A helical minibinder for a clostridial peptidylprolyl isomerase

The target is a peptidylprolyl isomerase from an unclassified Clostridium, possibly just one domain of the protein. The site is a largely helical surface where aliphatic and aromatic side chains lie among several lysines.

Target sequence: MSYFEKANNLYNDKEYKKAIDIYKKAIAIKENETASLYNTAVCFIKLQDYDNAIPLLKEALKSKADSRYFFNLGYCHAMLKNTKKALIYFNTAWALDNNDYECEKAINLIIKNLK

Starting binder, 94 residues: MNINKLIKRKREKLENDPDVDLKELKEFVEELIEDLEEYIEEIEKELKDLHYDDEESKKEEEKVRKVLKKNKKQAKEEKKDLKELLKKIKKKMS

All structures and binding outcomes here are computational predictions, and none has been measured.

The starting binder lays its second helix along the target's Lys84, Leu87, Ile88, Tyr89 and Asn91. Its third helix meets target Phe70, Thr92 and Ala95, and the loop between those helices reaches target Leu61 and Lys62. Each mutant is made from the template, meaning the best design so far, and compared with it.

1. With isoleucine in place of Val67, in the binder's third helix, the mutant ranks higher. Valine rests against target Thr92 and Ala95; isoleucine keeps both and extends to Leu96. The extra methylene probably fills out this mostly nonpolar patch while preserving the branched shape. This mutant becomes the template.

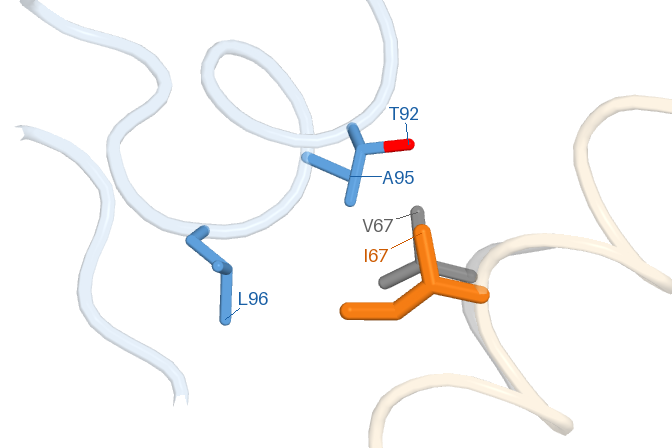
Isoleucine (orange) in place of binder Val67 (gray), with target Thr92, Ala95 and Leu96 (blue). Only one of the repeated predictions is pictured each time, with dashes for its possible hydrogen bonds; the discussion ignores those that don't recur across predictions.

2. Glutamate in place of Phe28 and leucine in place of Ile43, both in the second helix, together improve the modelled interface. Neither residue at 28 holds a steady target contact in this comparison, and leucine at 43 sits against target Ile88 just as isoleucine does. Elsewhere, binder Asn2 gains a hydrogen bond to target Asn91 and a contact with Ile111, and binder Tyr52 touches target Leu61. The mutated residues' own contacts do not explain the gain, and neither can take the credit alone. Both are carried forward.

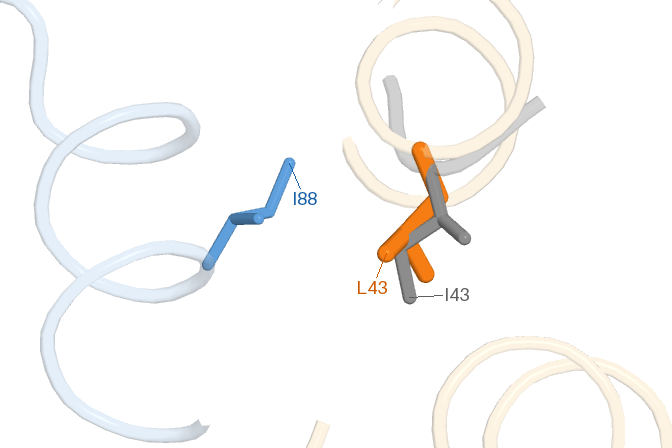
Leucine in place of binder Ile43, beside target Ile88.

3. Leucine in place of Glu42, in the second helix, leaves the ranking about the same. Glutamate lies against target Lys85, whereas leucine lies against Lys84, and binder Asn2 loses touch with target Ile111. A lysine offers a hydrocarbon stem as well as a charged tip, which may be why either residue is acceptable here. The template stays as it is.

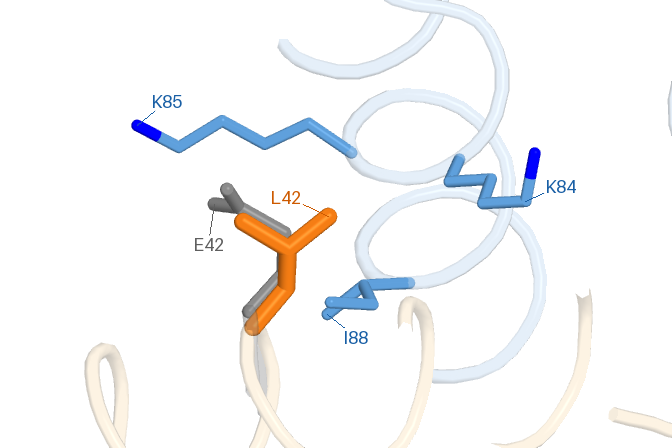
Leucine in place of binder Glu42, with target Lys84, Lys85 and Ile88.

4. The mutant with glutamate in place of Ile67 comes out behind in the prediction. Of the target patch formed by Thr92, Ala95 and Leu96, glutamate retains only Ala95. Contacts shift elsewhere too, and the hydrogen bond from binder Asn2 to target Asn91 is lost. A carboxylate is costly to strip of water against a nonpolar surface, and the order of isoleucine, valine, then glutamate suggests that hydrophobic coverage is what counts. Ile67 stays.

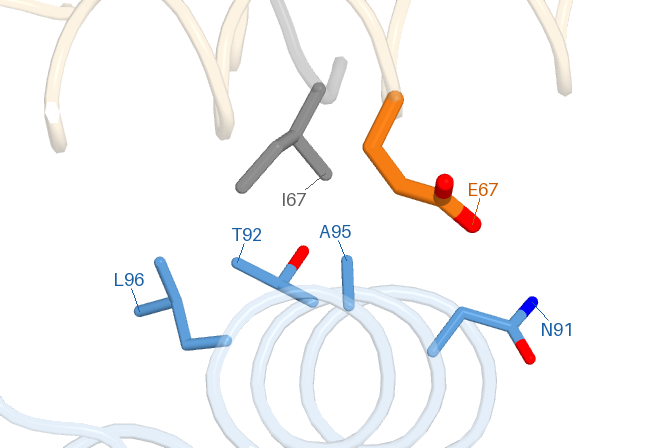
Glutamate in place of binder Ile67, with target Asn91, Thr92, Ala95 and Leu96.

5. Putting asparagine in place of Asp35, in the second helix, makes no clear difference. Aspartate forms a salt bridge with target Lys84; the amide makes a hydrogen bond to the same lysine and also touches target Leu114, while a few contacts elsewhere drop away. A neutral polar partner for Lys84 seems sufficient at this position. The template keeps Asp35.

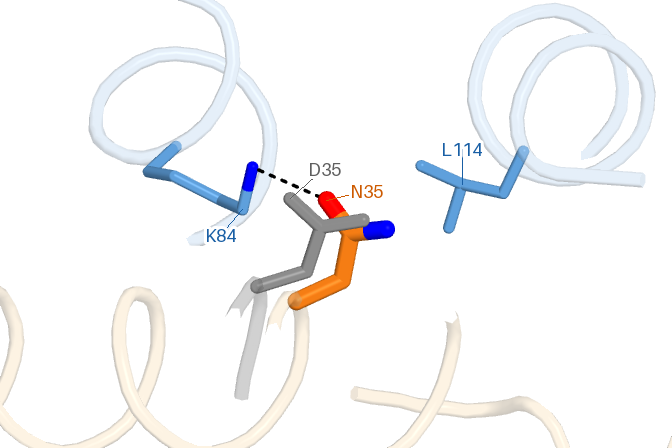
Asparagine in place of binder Asp35, with target Lys84 and Leu114.

6. With serine in place of Leu68, in the third helix, the modelled interface deteriorates. Leucine only grazes target Ile88 and Thr92, and serine has no lasting contact at all. New salt bridges from binder Glu46 to target Lys58 and Lys85 do not make up the difference. So light a contact hardly explains the loss; leucine may also brace the binder's helices behind the interface, which a small polar residue would do poorly. Leu68 is retained.

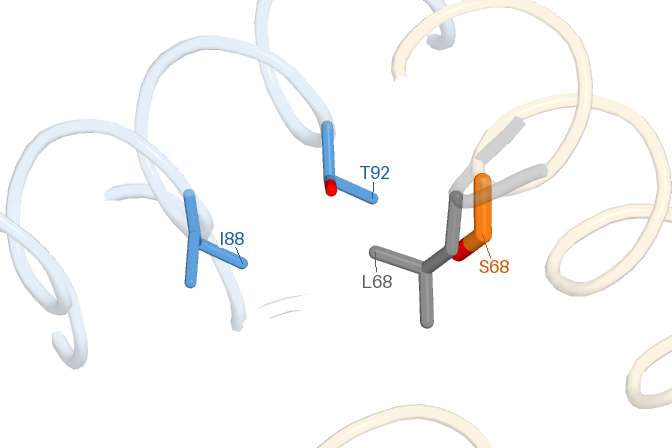
Serine in place of binder Leu68, with target Ile88 and Thr92.

7. Alanine in place of Leu14, in the first helix, and glutamate in place of Lys69, in the third, give a mutant that ranks level with the template. Neither position engages the target consistently, before or after. That probably explains why a loss of bulk and a charge reversal pass unnoticed. Neither is adopted.

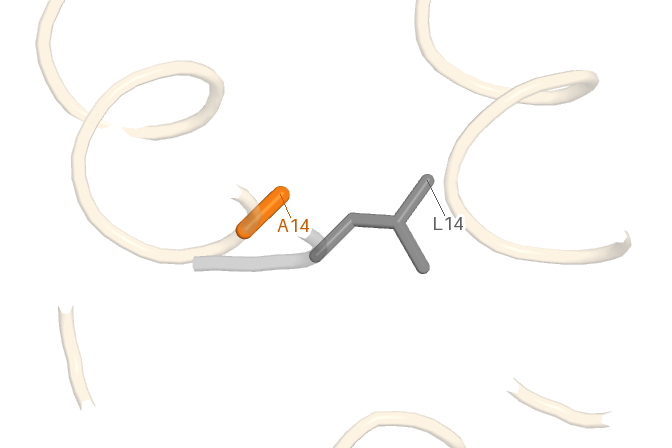
Alanine in place of binder Leu14, with no target residue near enough to draw.

8. Tryptophan in place of Met1, at the amino terminus, and leucine in place of Asp53, in the loop after the second helix, rank lower as a pair. Tryptophan keeps methionine's contact with target Leu87, adds Leu114, and hydrogen-bonds to Asn91 through its backbone. Leucine settles against target Lys62, which aspartate only brushes. However, binder Asn2 loses both Asn91 and Ile111 on the target. The large ring may displace its neighbor, or the loop may be better served by aspartate; this pair cannot tell us which. Both mutations are dropped.

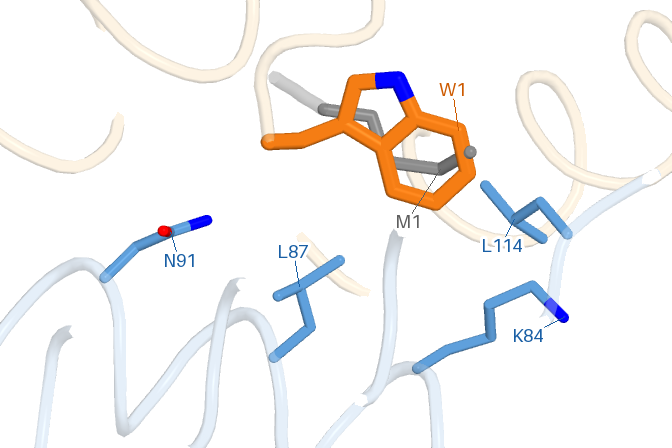
Tryptophan in place of binder Met1, with target Lys84, Leu87, Asn91 and Leu114.

9. With lysine in place of Arg9, in the first helix, and alanine in place of Tyr39, in the second, the mutant comes out far behind in the prediction. Position 9 has no stable target contact with either side chain. Tyr39, by contrast, spans target Lys84, Leu87 and Ile88 and hydrogen-bonds to Asn91, while alanine reaches only Ile88. Binder Asn2 and Ile3 also lose their hold on the target, despite new contacts elsewhere. Losing the tyrosine's broad ring and polar tip is the likely cause, although that mutation is not tested alone. The template is unchanged.

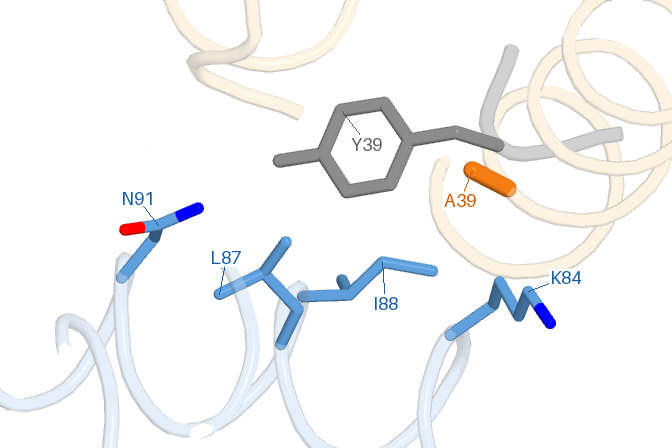
Alanine in place of binder Tyr39, with target Lys84, Leu87, Ile88 and Asn91.

10. Tryptophan in place of both Tyr52, in the loop, and Glu60, in the third helix, leaves the prediction essentially unmoved. Residue 52 still lies against target Leu61 and Lys62, and residue 60 against Ala65, but the hydrogen bonds to the backbones of Leu61 and Ala65 disappear. The larger rings find no new partners, so any added surface may merely offset the lost bonds. Neither is kept.

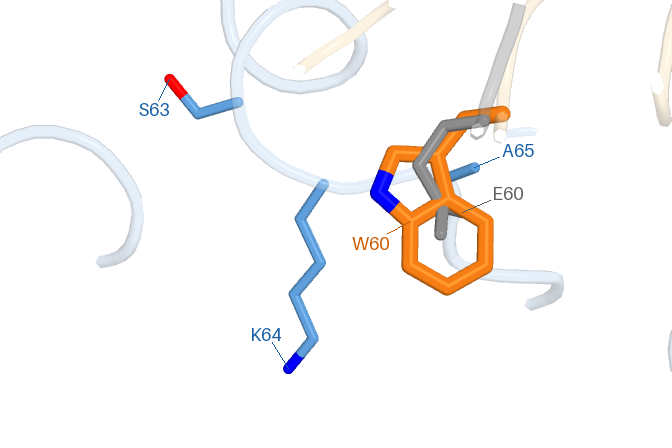
Tryptophan in place of binder Glu60, with target Ser63, Lys64 and Ala65.

11. The ranking holds steady with isoleucine in place of Leu43 and phenylalanine in place of Tyr52. Restored to position 43, isoleucine meets target Ile88 as leucine does. Phenylalanine gives up the hydrogen bond to the target's Leu61 backbone, but stays against Leu61 and Lys62 and adds Ala65. Unless the two mutations cancel, either aliphatic isomer serves at 43 and the hydroxyl at 52 is dispensable. The template keeps Leu43 and Tyr52.

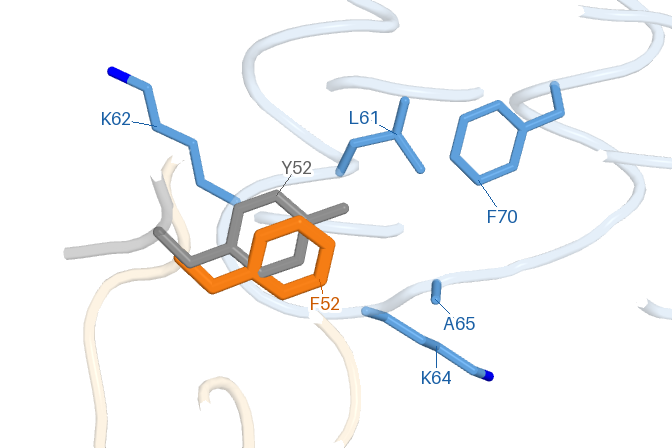
Phenylalanine in place of binder Tyr52, with target Leu61, Lys62, Lys64, Ala65 and Phe70.

12. Isoleucine in place of Asn2, in the amino-terminal loop, ranks neither higher nor lower. Asparagine hydrogen-bonds to target Asn91 and touches Ile111; isoleucine simply leans on Asn91, with small gains and losses elsewhere. The hydrogen bond therefore looks replaceable, and its loss is unlikely to be the whole explanation for the earlier mutants that lack it. Asn2 remains.

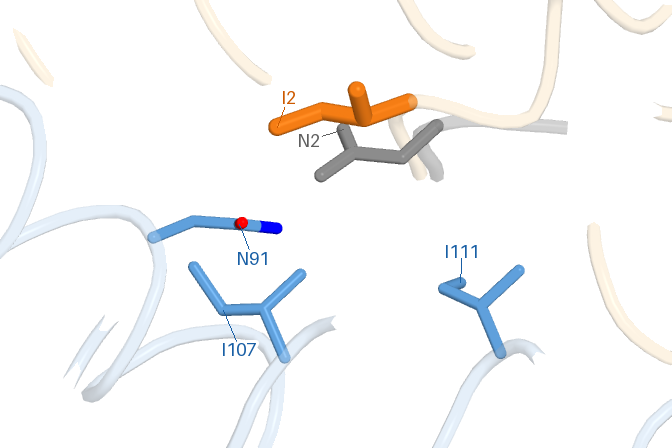
Isoleucine in place of binder Asn2, with target Asn91, Ile107 and Ile111.

13. Glutamate in place of Asn4, in the first helix, together with leucine in place of Glu42, comes out ahead in the prediction. Residue 4 makes no persistent target contact in either form. Leucine now lies across both target Lys84 and Lys85, where glutamate touches only Lys85, though binder Ile3 loses target Ile111. Since leucine alone made no clear difference in mutant 3, the gain appears to need Glu4, by itself or in combination. Glutamate near a helix's amino end can stabilize it, but the contacts do not establish a mechanism. Both mutations enter the template.

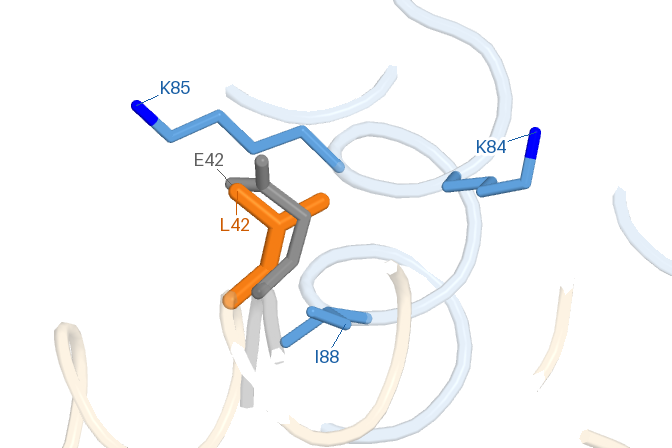
Leucine in place of binder Glu42, shown with target Lys84, Lys85 and Ile88.

14. With arginine in place of Leu42 and phenylalanine in place of Leu68, the mutant ranks far lower. No reliable binding pose emerges, so there are no new contacts to read. On the template's geometry, arginine would bring positive charge up to target Lys84 and Lys85, where leucine lies. Phenylalanine might crowd the space where Leu68 skims target Ile88 and Thr92. Either or both could be responsible, and neither is kept.

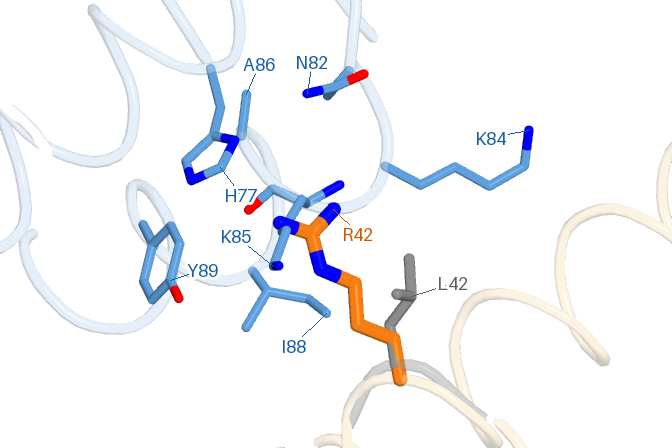
Arginine in place of binder Leu42, laid onto the template's pose, with nearby target residues including Lys84, Lys85, Ile88 and Tyr89.

15. Valine in place of Lys63, in the third helix, has little effect on the modelled interface. The long lysine reaches target Leu96, while the shorter valine touches Ala65 instead. The binder's Met1, Ile3 and Ser57 gain contacts as its Asn2 and Tyr52 lose some, which looks like an even exchange. Lys63 stays.

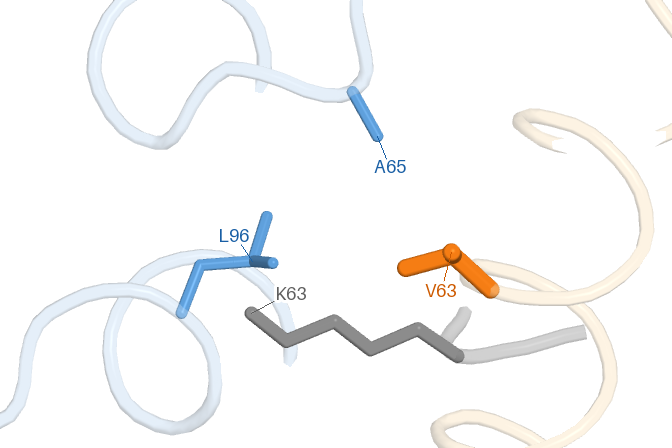
Valine in place of binder Lys63, with target Ala65 and Leu96.

16. The modelled interface deteriorates with valine in place of Glu46, in the second helix. Glutamate lies against target Tyr89 and hydrogen-bonds to it. Valine, whose side chain cannot make that bond, touches target Leu61 instead, and the binder adopts a different pose. The polar contact may help set the binder's register on the target. The template keeps Glu46.

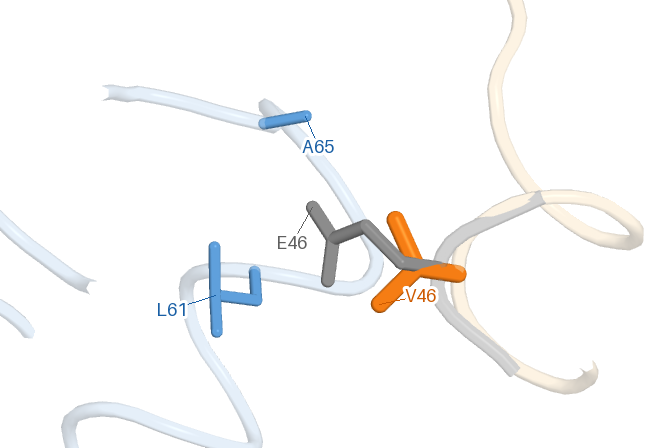
Valine in place of binder Glu46, with the template laid onto the new pose and target Leu61 and Ala65 drawn.

The best design overall is mutant 13, which ranks far higher than the start and has a confidently predicted interface. It carries glutamate in place of Asn4 and Phe28, leucine in place of Glu42 and Ile43, and isoleucine in place of Val67. In its model, binder Leu6, Lys10 and Glu28 also gather around target Lys115.

Final sequence: MNIEKLIKRKREKLENDPDVDLKELKEEVEELIEDLEEYIELLEKELKDLHYDDEESKKEEEKVRKILKKNKKQAKEEKKDLKELLKKIKKKMS

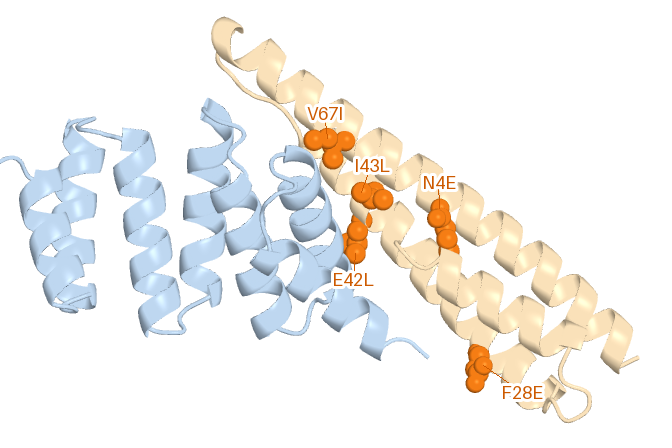
The final complex, with the target pale blue, the binder pale orange, and side chains that differ from the start as orange spheres.

The predictions favor a binder whose second and third helices cover the target's nonpolar patches, with polar contacts alongside. The clearest preference is isoleucine at binder position 67, against target Thr92, Ala95 and Leu96. Tyrosine at 39 appears central, covering target Leu87 and Ile88 while bonding to Asn91. Leucine is preferred at 68, leucine or isoleucine suits 43, and glutamate at 46 pairs with target Tyr89. Target Lys84 and Lys85 are well served by acidic or amide partners, such as binder Asp35 and Glu38, and by leucine at 42, which is favored in company with Glu4. An aromatic ring at 52 covers target Leu61 and Lys62, and positions 2, 60 and 63 seem tolerant.

The predictions argue against glutamate at 67, serine at 68 and valine at 46. On the evidence of paired mutations, they also discourage shrinking Tyr39, combining arginine at 42 with phenylalanine at 68, and combining tryptophan at 1 with leucine at 53.